# Fitting antibody loops to a trigger factor domain

A phenylalanine sits on a strand of the target, part of a hydrophobic patch bordered by charged loops. That target is the FKBP-type PPIase domain of trigger factor from Chloroherpeton thalassium, and the binder is an antibody Fv. Every structure and every effect on binding described here is a computational judgment of a modelled interface, not a measurement.

Target sequence: TDIVIGDVQKLDADGTAIVGERQENQSFRLEYMKDDSPFFTALNGVNKGEERRVEVEVKEEDVPEENKKQTFLISVKEIKRMELP

Starting Fv: VH: QVQLQQSGPRLVRPSQTLSLTCAISGDFINSYQVSWSWIRQSPSRGLEWLGRTKFQPMWRNDYAVSVKSRITVNPDTSRNQFTLQLNSVTPEDTALYYCARRNSGEKGKGRNAFDYWGQGTLVTVSS VL: QSALTQPASVSGSPGQSITISCTGTSSDVLRRKSVNWYQQHPDKAPKVLLYEVSKRASGVSSRFSGSKSGNTASLTISGLQAEDQADYHCSSYASSREWVFGGGTKLTVL

Predicted complex (target, then binder):
């Protein structure tokens, strides 16, 4: 099972980084993300130093139509592999 | 099987900070389409949602207006747990505190409901 | 004084049907399909019964059903049994991005 460590940057509709919308060293445990997770689709098989865009659907109510889909750039910094003994 | 295990002090003096921890097993705090909440219960106010933290893939917090100025919910991915901090407590904060998971995806016992709850911690605020 | 109003108590005899109401005080609550119902036995955490107005959580008996009309949601328990004696709470996601619970209803099975 892989754990991907990366920086997450929110992008606007034109693909431009939104200032102040960044969080570093986020952890993605792919084993628990296999179902309908866009993170698994974007990050499975990724290597250190690569970047991946992911689109996330906001499922909360009362979100304006223009904000229902959000795009993030994930910059992979580390991959931790859970090796079998 | 998802389980939520609560811990923290049961007595807190007025003006101090109430701190509780909820440890998660059988799931991960940063799972897709889940959020982690604190909810309290008292005879006078019933069940009262206090706030949540959610990974999307940035951490986002939402808090109830009644406590927004005093509350922080902190995720801890390395320990797979989240905490409640409620500052400047008064006797009106005496309640049975629960942590709970809300699943907006297809997993769990009911979509968009609080499907797993901790065992509850009765916190008394008194001198 | 919750934004969701429930009767404080209801009672019924074994085998009867009862209905518990949950009425919003404004259009800010009971929106769309965000209505959930929870059962709570003494000294235990709440347990989800219904979600999305009328869908039963895994393992919940078909004796429990839900509906919503206008600004009132309803939980109906048919074939009342002794173990149904508990507190019942409705909840809804408010336009303020908060979850709101009703005041709760104590069901007594006589």
């Amino acid at each position: 099972t892989d754990i991907v460590i990366g920086d997450v940057q929110k992008l606007d509709a034109d693909g431009t980084a939104i200032v102040g919308e960044r969080q570093e060293n986020q952890s993605f445990r792919l084993e628990y993300m296999k179902d309908d997770s866009p993170f698994f689709t974007a990050l499975n098989g990724v290597n250190k130093g690569e970047e991946r865009r992911v689109e996330v659907e906001v499922k909360e109510e009362d979100v304006p139509e223009e904000n229902k889909k959000q795009t993030f750039l994930i910059s992979v910094k580390e991959i931790k592999r859970m090796e079998l003994p | 099987q998802v389980q939520l295990q609560q811990s923290g002090p049961r007595l807190v003096r007025p003006s101090q900070t109430l701190s509780l921890t909820c440890a998660i097993s059988g799931d991960f705090i940063n799972s897709y389409q889940v959020s982690w909440s604190w909810i309290r219960q008292s005879p006078s106010r019933g069940l009262e949602w206090l706030g949540r933290t959610k990974f999307q893939p940035m951490w986002r917090n939402d808090y109830a207006v009644s406590v927004k100025s005093r509350i922080t919910v902190n995720p801890d991915t390395s320990r797979n747990q989240f905490t409640l901090q409620l500052n400047s407590v008064t006797p009106e904060d005496t309640a049975l505190y629960y942590c709970a998971r809300r699943n907006s995806g297809e997993k769990g016992k009911g979509r968009n409901a609080f499907d797993y709850w901790g065992q509850g911690t009765l916190v008394t605020v008194s001198s | 004084q919750s934004a969701l109003t429930q009767p404080a108590s209801v009672s019924g005899s074994p085998g009867q049907s009862i209905t518990i109401s949950c009425t919003g005080t404004s259009s800010d609550v009971l929106r769309r399909k965000s209505v959930n119902w929870y059962q709570q036995h003494p000294d235990k955490a709440p347990k989800v019964l219904l979600y999305e107005v009328s869908k039963r959580a895994s393992g919940v008996s078909s004796r429990f059903s839900g509906s919503k009309s206008g600004n009132t949601a309803s939980l109906t328990i048919s074939g009342l049994q002794a173990e149904d004696q508990a507190d019942y709470h409705c909840s809804s996601y408010a336009s303020s991005r908060e979850w709101v619970f009703g005041g709760g209803t104590k069901l007594t099975v006589l």

HC and LC mark the binder's heavy and light chains, each numbered sequentially rather than by an antibody scheme. Each trial is compared with the parent sequence, the best design up to that point.

## The hydrophobic patch and its charged borders

Trial 1. What happens when HC M58L in CDR-H2 is paired with LC R32Y in CDR-L1?

Prediction: The design scores level with the parent sequence, and neither edit is kept. HC Leu58 retains the methionine's contacts with target Val8, Glu21, Arg22, Gln23 and Phe72, the strand phenylalanine, but no longer reaches Gln9 or Lys10. LC Tyr32 rests against target Asp62, where arginine makes a salt bridge. HC Phe55 also loses contact with target Gln26.

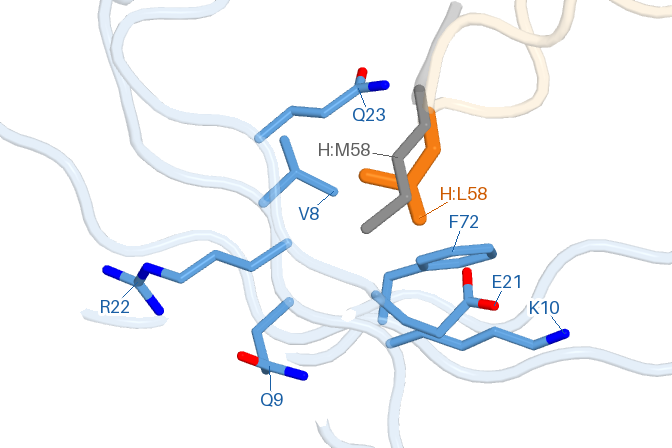
HC M58L, with the old side chain gray, the new one orange, and target residues including Val8, Gln23 and Phe72 blue. The close-ups each come from a single predicted structure, whose polar contacts are dashed; the discussion ignores those that don't recur across predictions.

Trial 2. How does the Fv fare with HC K107Y in CDR-H3 and LC R32N?

Prediction: Predicted affinity is about unchanged, so the parent sequence stays. HC Tyr107 trades a salt bridge to target Asp35 for packing against Lys34. LC Asn32 gives up the bridge to target Asp62 and hydrogen-bonds to Glu61, which LC Tyr93 stops touching. Either these bridges contribute little or the new contacts compensate.

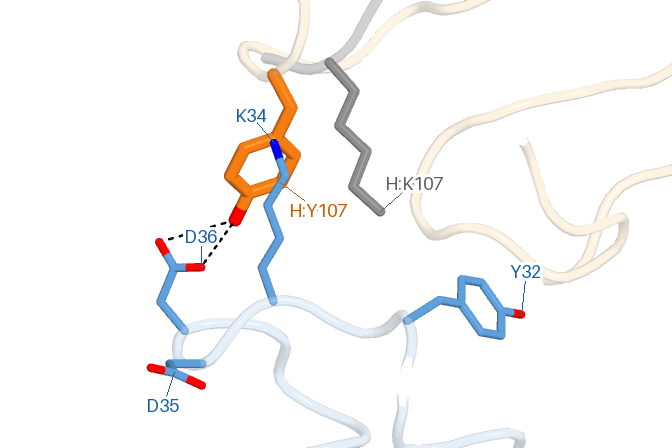
HC K107Y with target Tyr32, Lys34, Asp35 and Asp36.

Trial 3. What do HC F28I in CDR-H1 and HC K54H in CDR-H2 do?

Prediction: The pair scores about the same as the parent sequence and is set aside. HC Ile28 lies against target Arg29 and Tyr32 as the phenylalanine does, suggesting that a ring is optional here. HC His54 only grazes target Glu60, the lysine's salt-bridge partner.

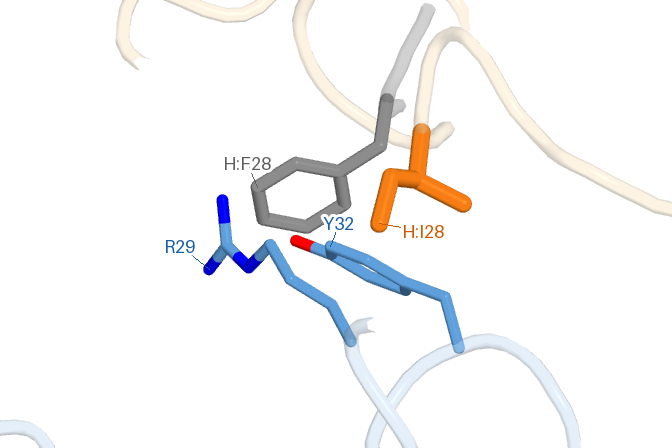
HC F28I with target Arg29 and Tyr32.

Trial 4. What follows from HC K54Y and HC M58R, both in CDR-H2?

Prediction: Predicted affinity decreases sharply, and the pair is dropped. The binder cannot be placed reliably, so there are no new contacts to interpret. In the parent sequence, HC Lys54 pairs with target Glu60, while HC Met58 touches target Val8, Lys10, Arg22 and Phe72. Arginine may be unwelcome among those hydrophobic and positive side chains.

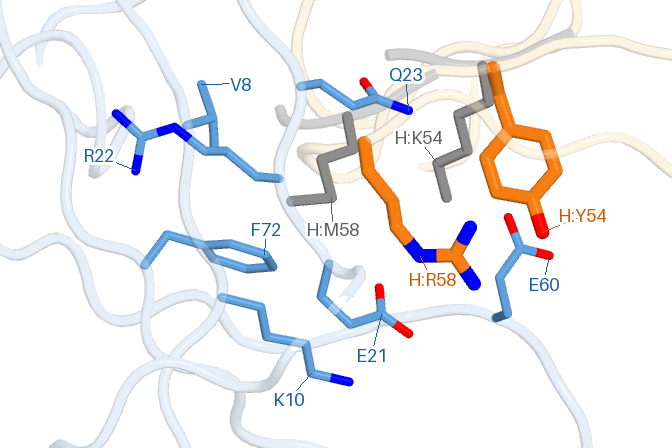
HC M58R and HC K54Y with target residues including Val8, Lys10, Glu60 and Phe72.

Trial 5. How does the same loop respond to HC Q56T with HC M58L?

Prediction: Predicted affinity increases, and both edits enter the parent sequence. HC Gln56 brushes target Glu57, Val58 and Phe72, whereas the compact, branched threonine lightly touches Phe39, Val56 and Phe72. HC Leu58 covers the same residues as in trial 1, again releasing target Gln9 and Lys10. Both side chains are less flexible than those they replace and may steady the loop on the patch, though neither edit is tested alone.

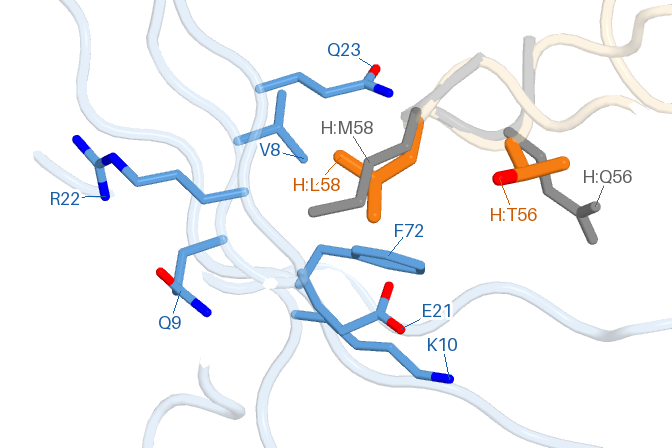
HC M58L and HC Q56T with target residues including Val8, Glu21, Gln23 and Phe72.

## The acidic loop and the rim of the patch

Trial 6. What if CDR-L1 carries its arginine elsewhere, through LC R32L and LC S34R?

Prediction: This design scores below the parent sequence and is not kept. LC Arg34 forms a salt bridge with target Glu61, which the serine only skims. LC Leu32 loses the bridge to target Asp62 and finds no lasting partner. Preserving the loop's net charge is apparently not enough.

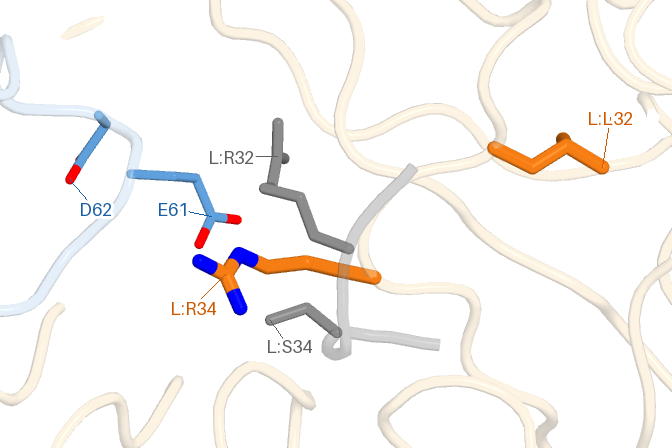
LC S34R and LC R32L with target Glu61 and Asp62.

Trial 7. Where do HC Y32R in CDR-H1 and LC S95T in CDR-L3 leave the design?

Prediction: Predicted affinity decreases, and the parent sequence stands. HC Tyr32 sits against target Pro38 and Val56, while arginine instead bridges to Asp36 and touches Phe39 and Val56. LC Thr95 loses the serine's faint contact with target Asp62. HC Ser78 and HC Asn80 gain contacts, but HC Pro57 leaves target Val8 and Phe28, so the new salt bridge may come at the expense of hydrophobic packing.

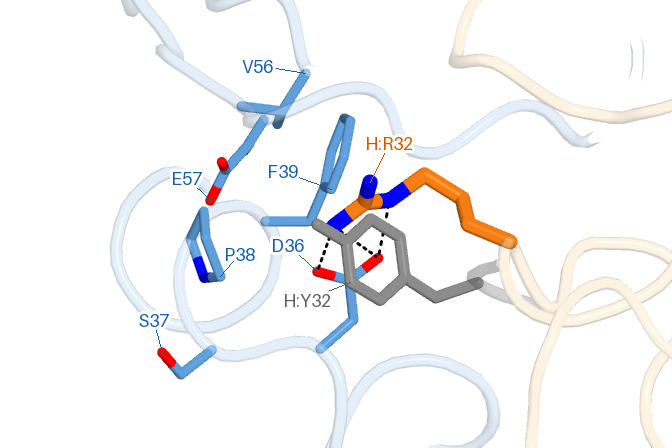
HC Y32R with target residues including Asp36, Pro38, Phe39 and Val56.

Trial 8. What is the effect of HC Q33E in CDR-H1 with HC W59Y in CDR-H2?

Prediction: The variant scores far below the parent sequence and is discarded. HC Glu33 loses the glutamine's contact with target Lys59, perhaps because the neighbouring acidic residues repel it. HC Tyr59 keeps the backbone hydrogen bond to target Gln23, but merely touches Gln26, to which tryptophan donates a hydrogen bond. HC Phe55 and HC Pro57 also lose part of their packing. Either edit could be responsible.

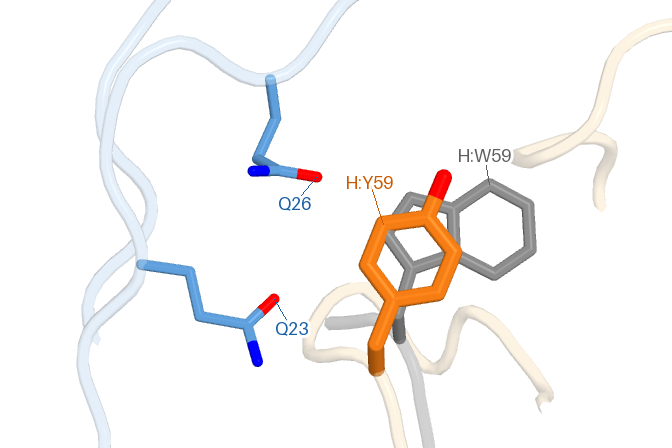
HC W59Y with target Gln23 and Gln26.

Trial 9. How do two aromatic edits, HC Q33F and HC R60Y, turn out?

Prediction: There is a large decrease in predicted affinity, and neither is retained. The edits remove the glutamine beside target Lys59 and a CDR-H2 arginine that, although near target Lys10, forms a salt bridge with Glu21. No dependable arrangement of the complex emerges, so the cause stays open.

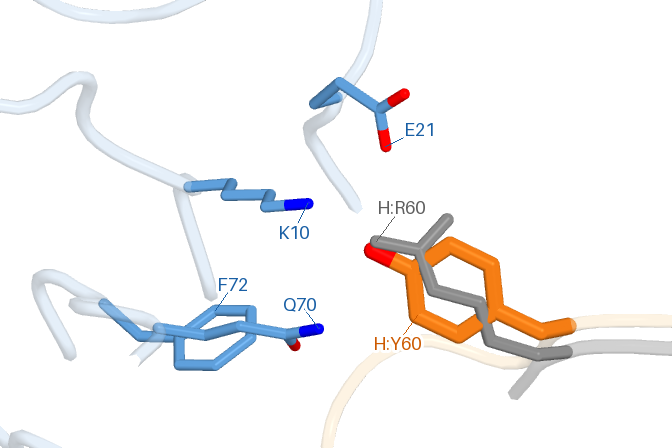
HC R60Y with target Lys10, Glu21, Gln70 and Phe72.

Trial 10. What comes of combining HC K54Y with LC V29I in CDR-L1?

Prediction: The design scores above the parent sequence and takes its place. HC Tyr54 gives up the salt bridge to target Glu60 without finding another stable contact, and neither valine nor isoleucine at LC position 29 holds on to the target. However, LC Lys33 and LC Ser34 gain hydrogen bonds to target Glu61, so the benefit may be indirect, through loop shape. Since HC Tyr54 is tolerated here, HC M58R becomes the likelier culprit in trial 4.

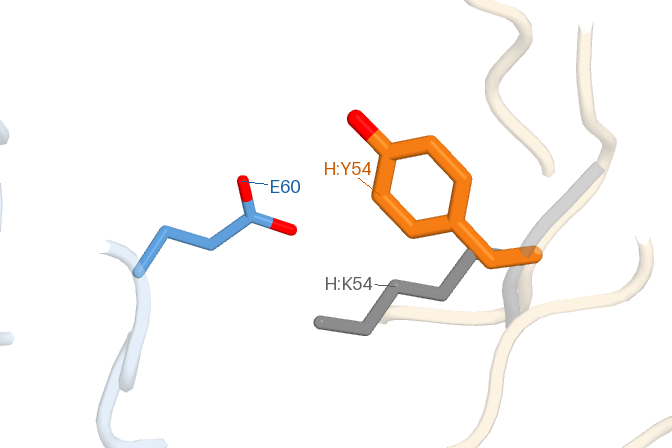
HC K54Y with target Glu60.

## The strand face and the flanking CDR-H1 and CDR-L1 contacts

Trial 11. How does CDR-H2 take HC L58Y with HC R60N?

Prediction: Predicted affinity decreases greatly, and the edits are left behind. HC Tyr58 reaches target Lys10 and hydrogen-bonds to Glu21, but loses the leucine's contacts with Val8 and Arg22. The short, neutral HC Asn60 cannot replace the arginine's salt bridge to target Glu21. HC Gln33 also loses its hydrogen bond to the backbone of target Glu57. Extra bulk, lost charge or both may be to blame.

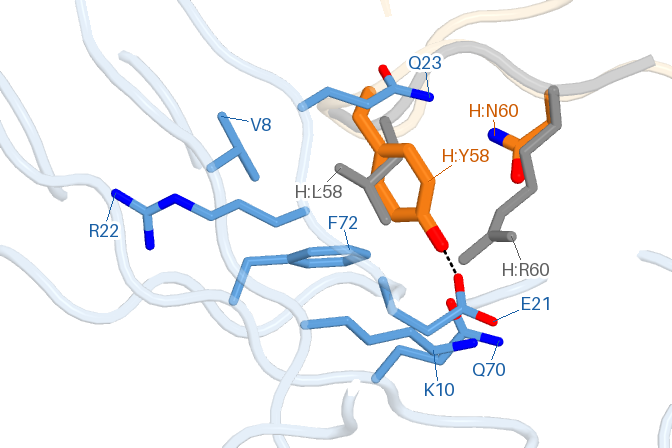
HC L58Y and HC R60N with target residues including Val8, Lys10, Glu21 and Phe72.

Trial 12. What happens with asparagine in both chains, as HC Y32N and LC R32N?

Prediction: The result scores far below the parent sequence, which is retained. HC Tyr32 spans target Asp36, Pro38, Phe39 and Val56 and hydrogen-bonds to the Glu57 backbone, whereas asparagine keeps only Phe39. LC Asn32 lets go of target Asp62, and nearby hydrogen bonds from both chains vanish. Because LC R32N is tolerated in trial 2, the missing ring is the more probable cause.

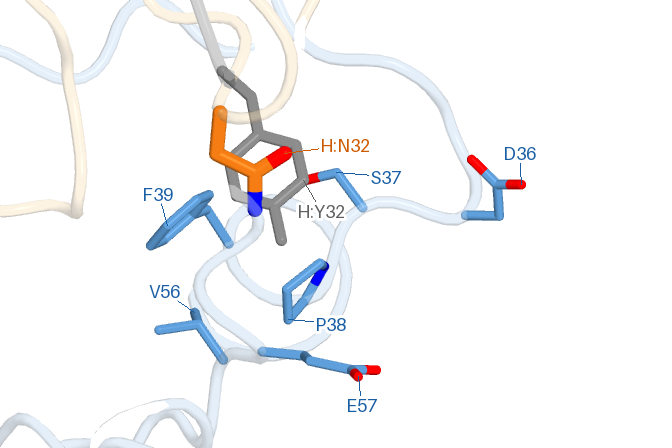
HC Y32N with target residues including Pro38, Phe39, Val56 and Glu57.

Trial 13. What do the smaller side chains of HC N30A and HC L58S bring?

Prediction: A steep decrease in predicted affinity rules the pair out. In CDR-H1, HC Ala30 cannot make the asparagine's hydrogen bond to the backbone of target Ser27. Of the leucine's partners, HC Ser58 retains only target Gln23, probably leaving Val8 and Phe72 less covered. The two losses cannot be weighed separately.

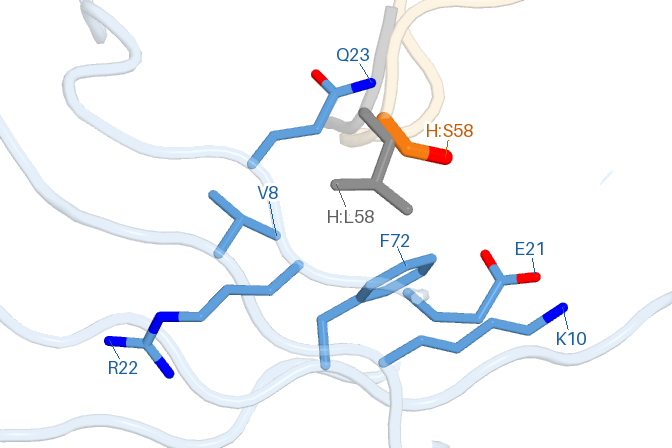
HC L58S with target residues including Val8, Gln23 and Phe72.

## Between CDR-H2 and the acidic loop

Trial 14. How does HC T56I work alongside LC R32Y?

Prediction: It scores below the parent sequence, and neither edit carries forward. HC Ile56 leans on target Val58 in place of the threonine's light contacts with the patch. LC Tyr32 lies against target Glu61 and Asp62 but offers no complementary charge. HC Gln33 loses target Glu57 and Lys59, and HC Arg102 loses its salt bridge to target Glu60, suggesting that the acidic loop sits differently.

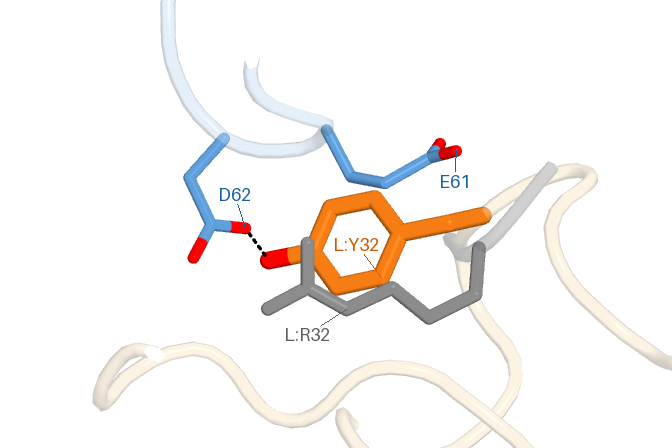
LC R32Y with target Glu61 and Asp62.

Trial 15. What if HC T56I is instead paired with HC N112G in CDR-H3?

Prediction: Predicted affinity decreases, leaving the parent sequence in place. HC Ile56 now meets target Asn67, and HC Gly112 loses a slight contact with target Lys59. HC Arg52 switches its salt bridge from target Glu60 to Asp62, and HC Gln33 again loses both partners. That repeated loss points toward the shared isoleucine, without proving it responsible.

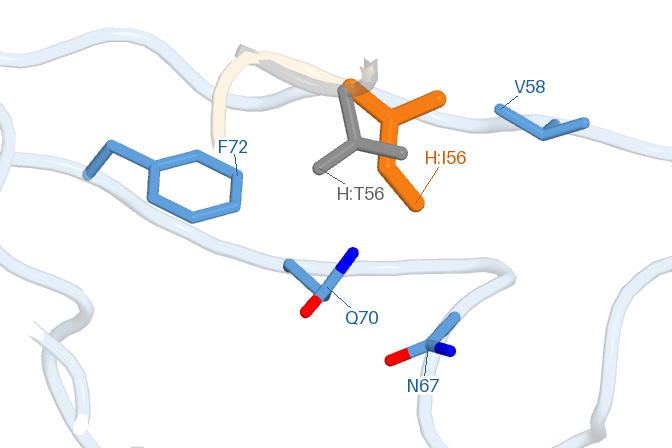
HC T56I with target Val58, Asn67, Gln70 and Phe72.

Trial 16. What results from HC T56F with HC L58Q?

Prediction: The design scores far below the parent sequence and is not adopted. HC Phe56 presses against target Val56, Glu57 and Val58, where threonine makes little contact. HC Gln58 adds hydrogen bonds to the target backbone at Val8 and Glu21 but loses Arg22. Meanwhile, HC Tyr32, HC Gln33 and HC Pro57 lose target Val56, Glu57 and Val8, respectively. The ring may crowd its neighbours, and a polar amide may suit the patch less well than leucine.

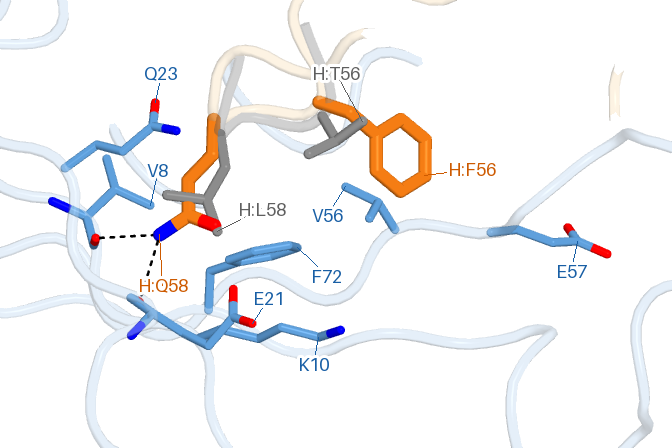
HC L58Q and HC T56F with target residues including Val8, Glu21, Val56 and Glu57.

## The whole interface

The best design comes from trial 10 and carries HC K54Y, HC Q56T, HC M58L and LC V29I. It scores far above the starting Fv, and its interface is predicted with moderate confidence.

Final Fv: VH: QVQLQQSGPRLVRPSQTLSLTCAISGDFINSYQVSWSWIRQSPSRGLEWLGRTYFTPLWRNDYAVSVKSRITVNPDTSRNQFTLQLNSVTPEDTALYYCARRNSGEKGKGRNAFDYWGQGTLVTVSS VL: QSALTQPASVSGSPGQSITISCTGTSSDILRRKSVNWYQQHPDKAPKVLLYEVSKRASGVSSRFSGSKSGNTASLTISGLQAEDQADYHCSSYASSREWVFGGGTKLTVL

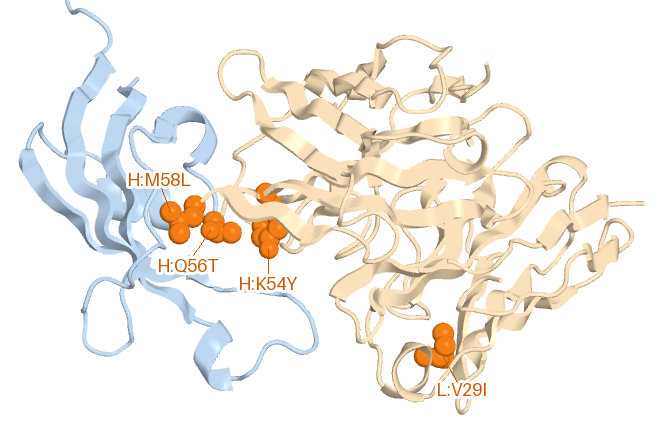
The final complex, with the target pale blue, the binder pale orange, and side chains that differ from the start as orange spheres.

What does this target want from a binder? The predictions favor a CDR-H2 that covers target Val8, Phe28, Phe39 and Phe72 with HC Phe55, HC Pro57 and a medium-sized hydrophobic side chain such as HC Leu58, beside a compact HC Thr56. Around that core they favor the broad ring of HC Tyr32, hydrogen bonds from HC Asn30, HC Gln33 and HC Trp59, and a salt bridge from HC Arg60 to target Glu21. On the acidic loop, the preferred model pairs HC Arg52 and HC Arg102 with target Glu60 and gives target Glu61 hydrogen bonds from CDR-L1. The charges at HC 54, HC 107 and LC 32 appear more negotiable.

Because the edits come in pairs, the warnings are inferences. The predictions argue against charged, polar or bulky aromatic residues at HC 58, larger hydrophobic ones at HC 56, and replacing HC Tyr32 or HC Gln33. They also discourage adding a salt bridge or hydrogen bond at the cost of packing on the hydrophobic patch.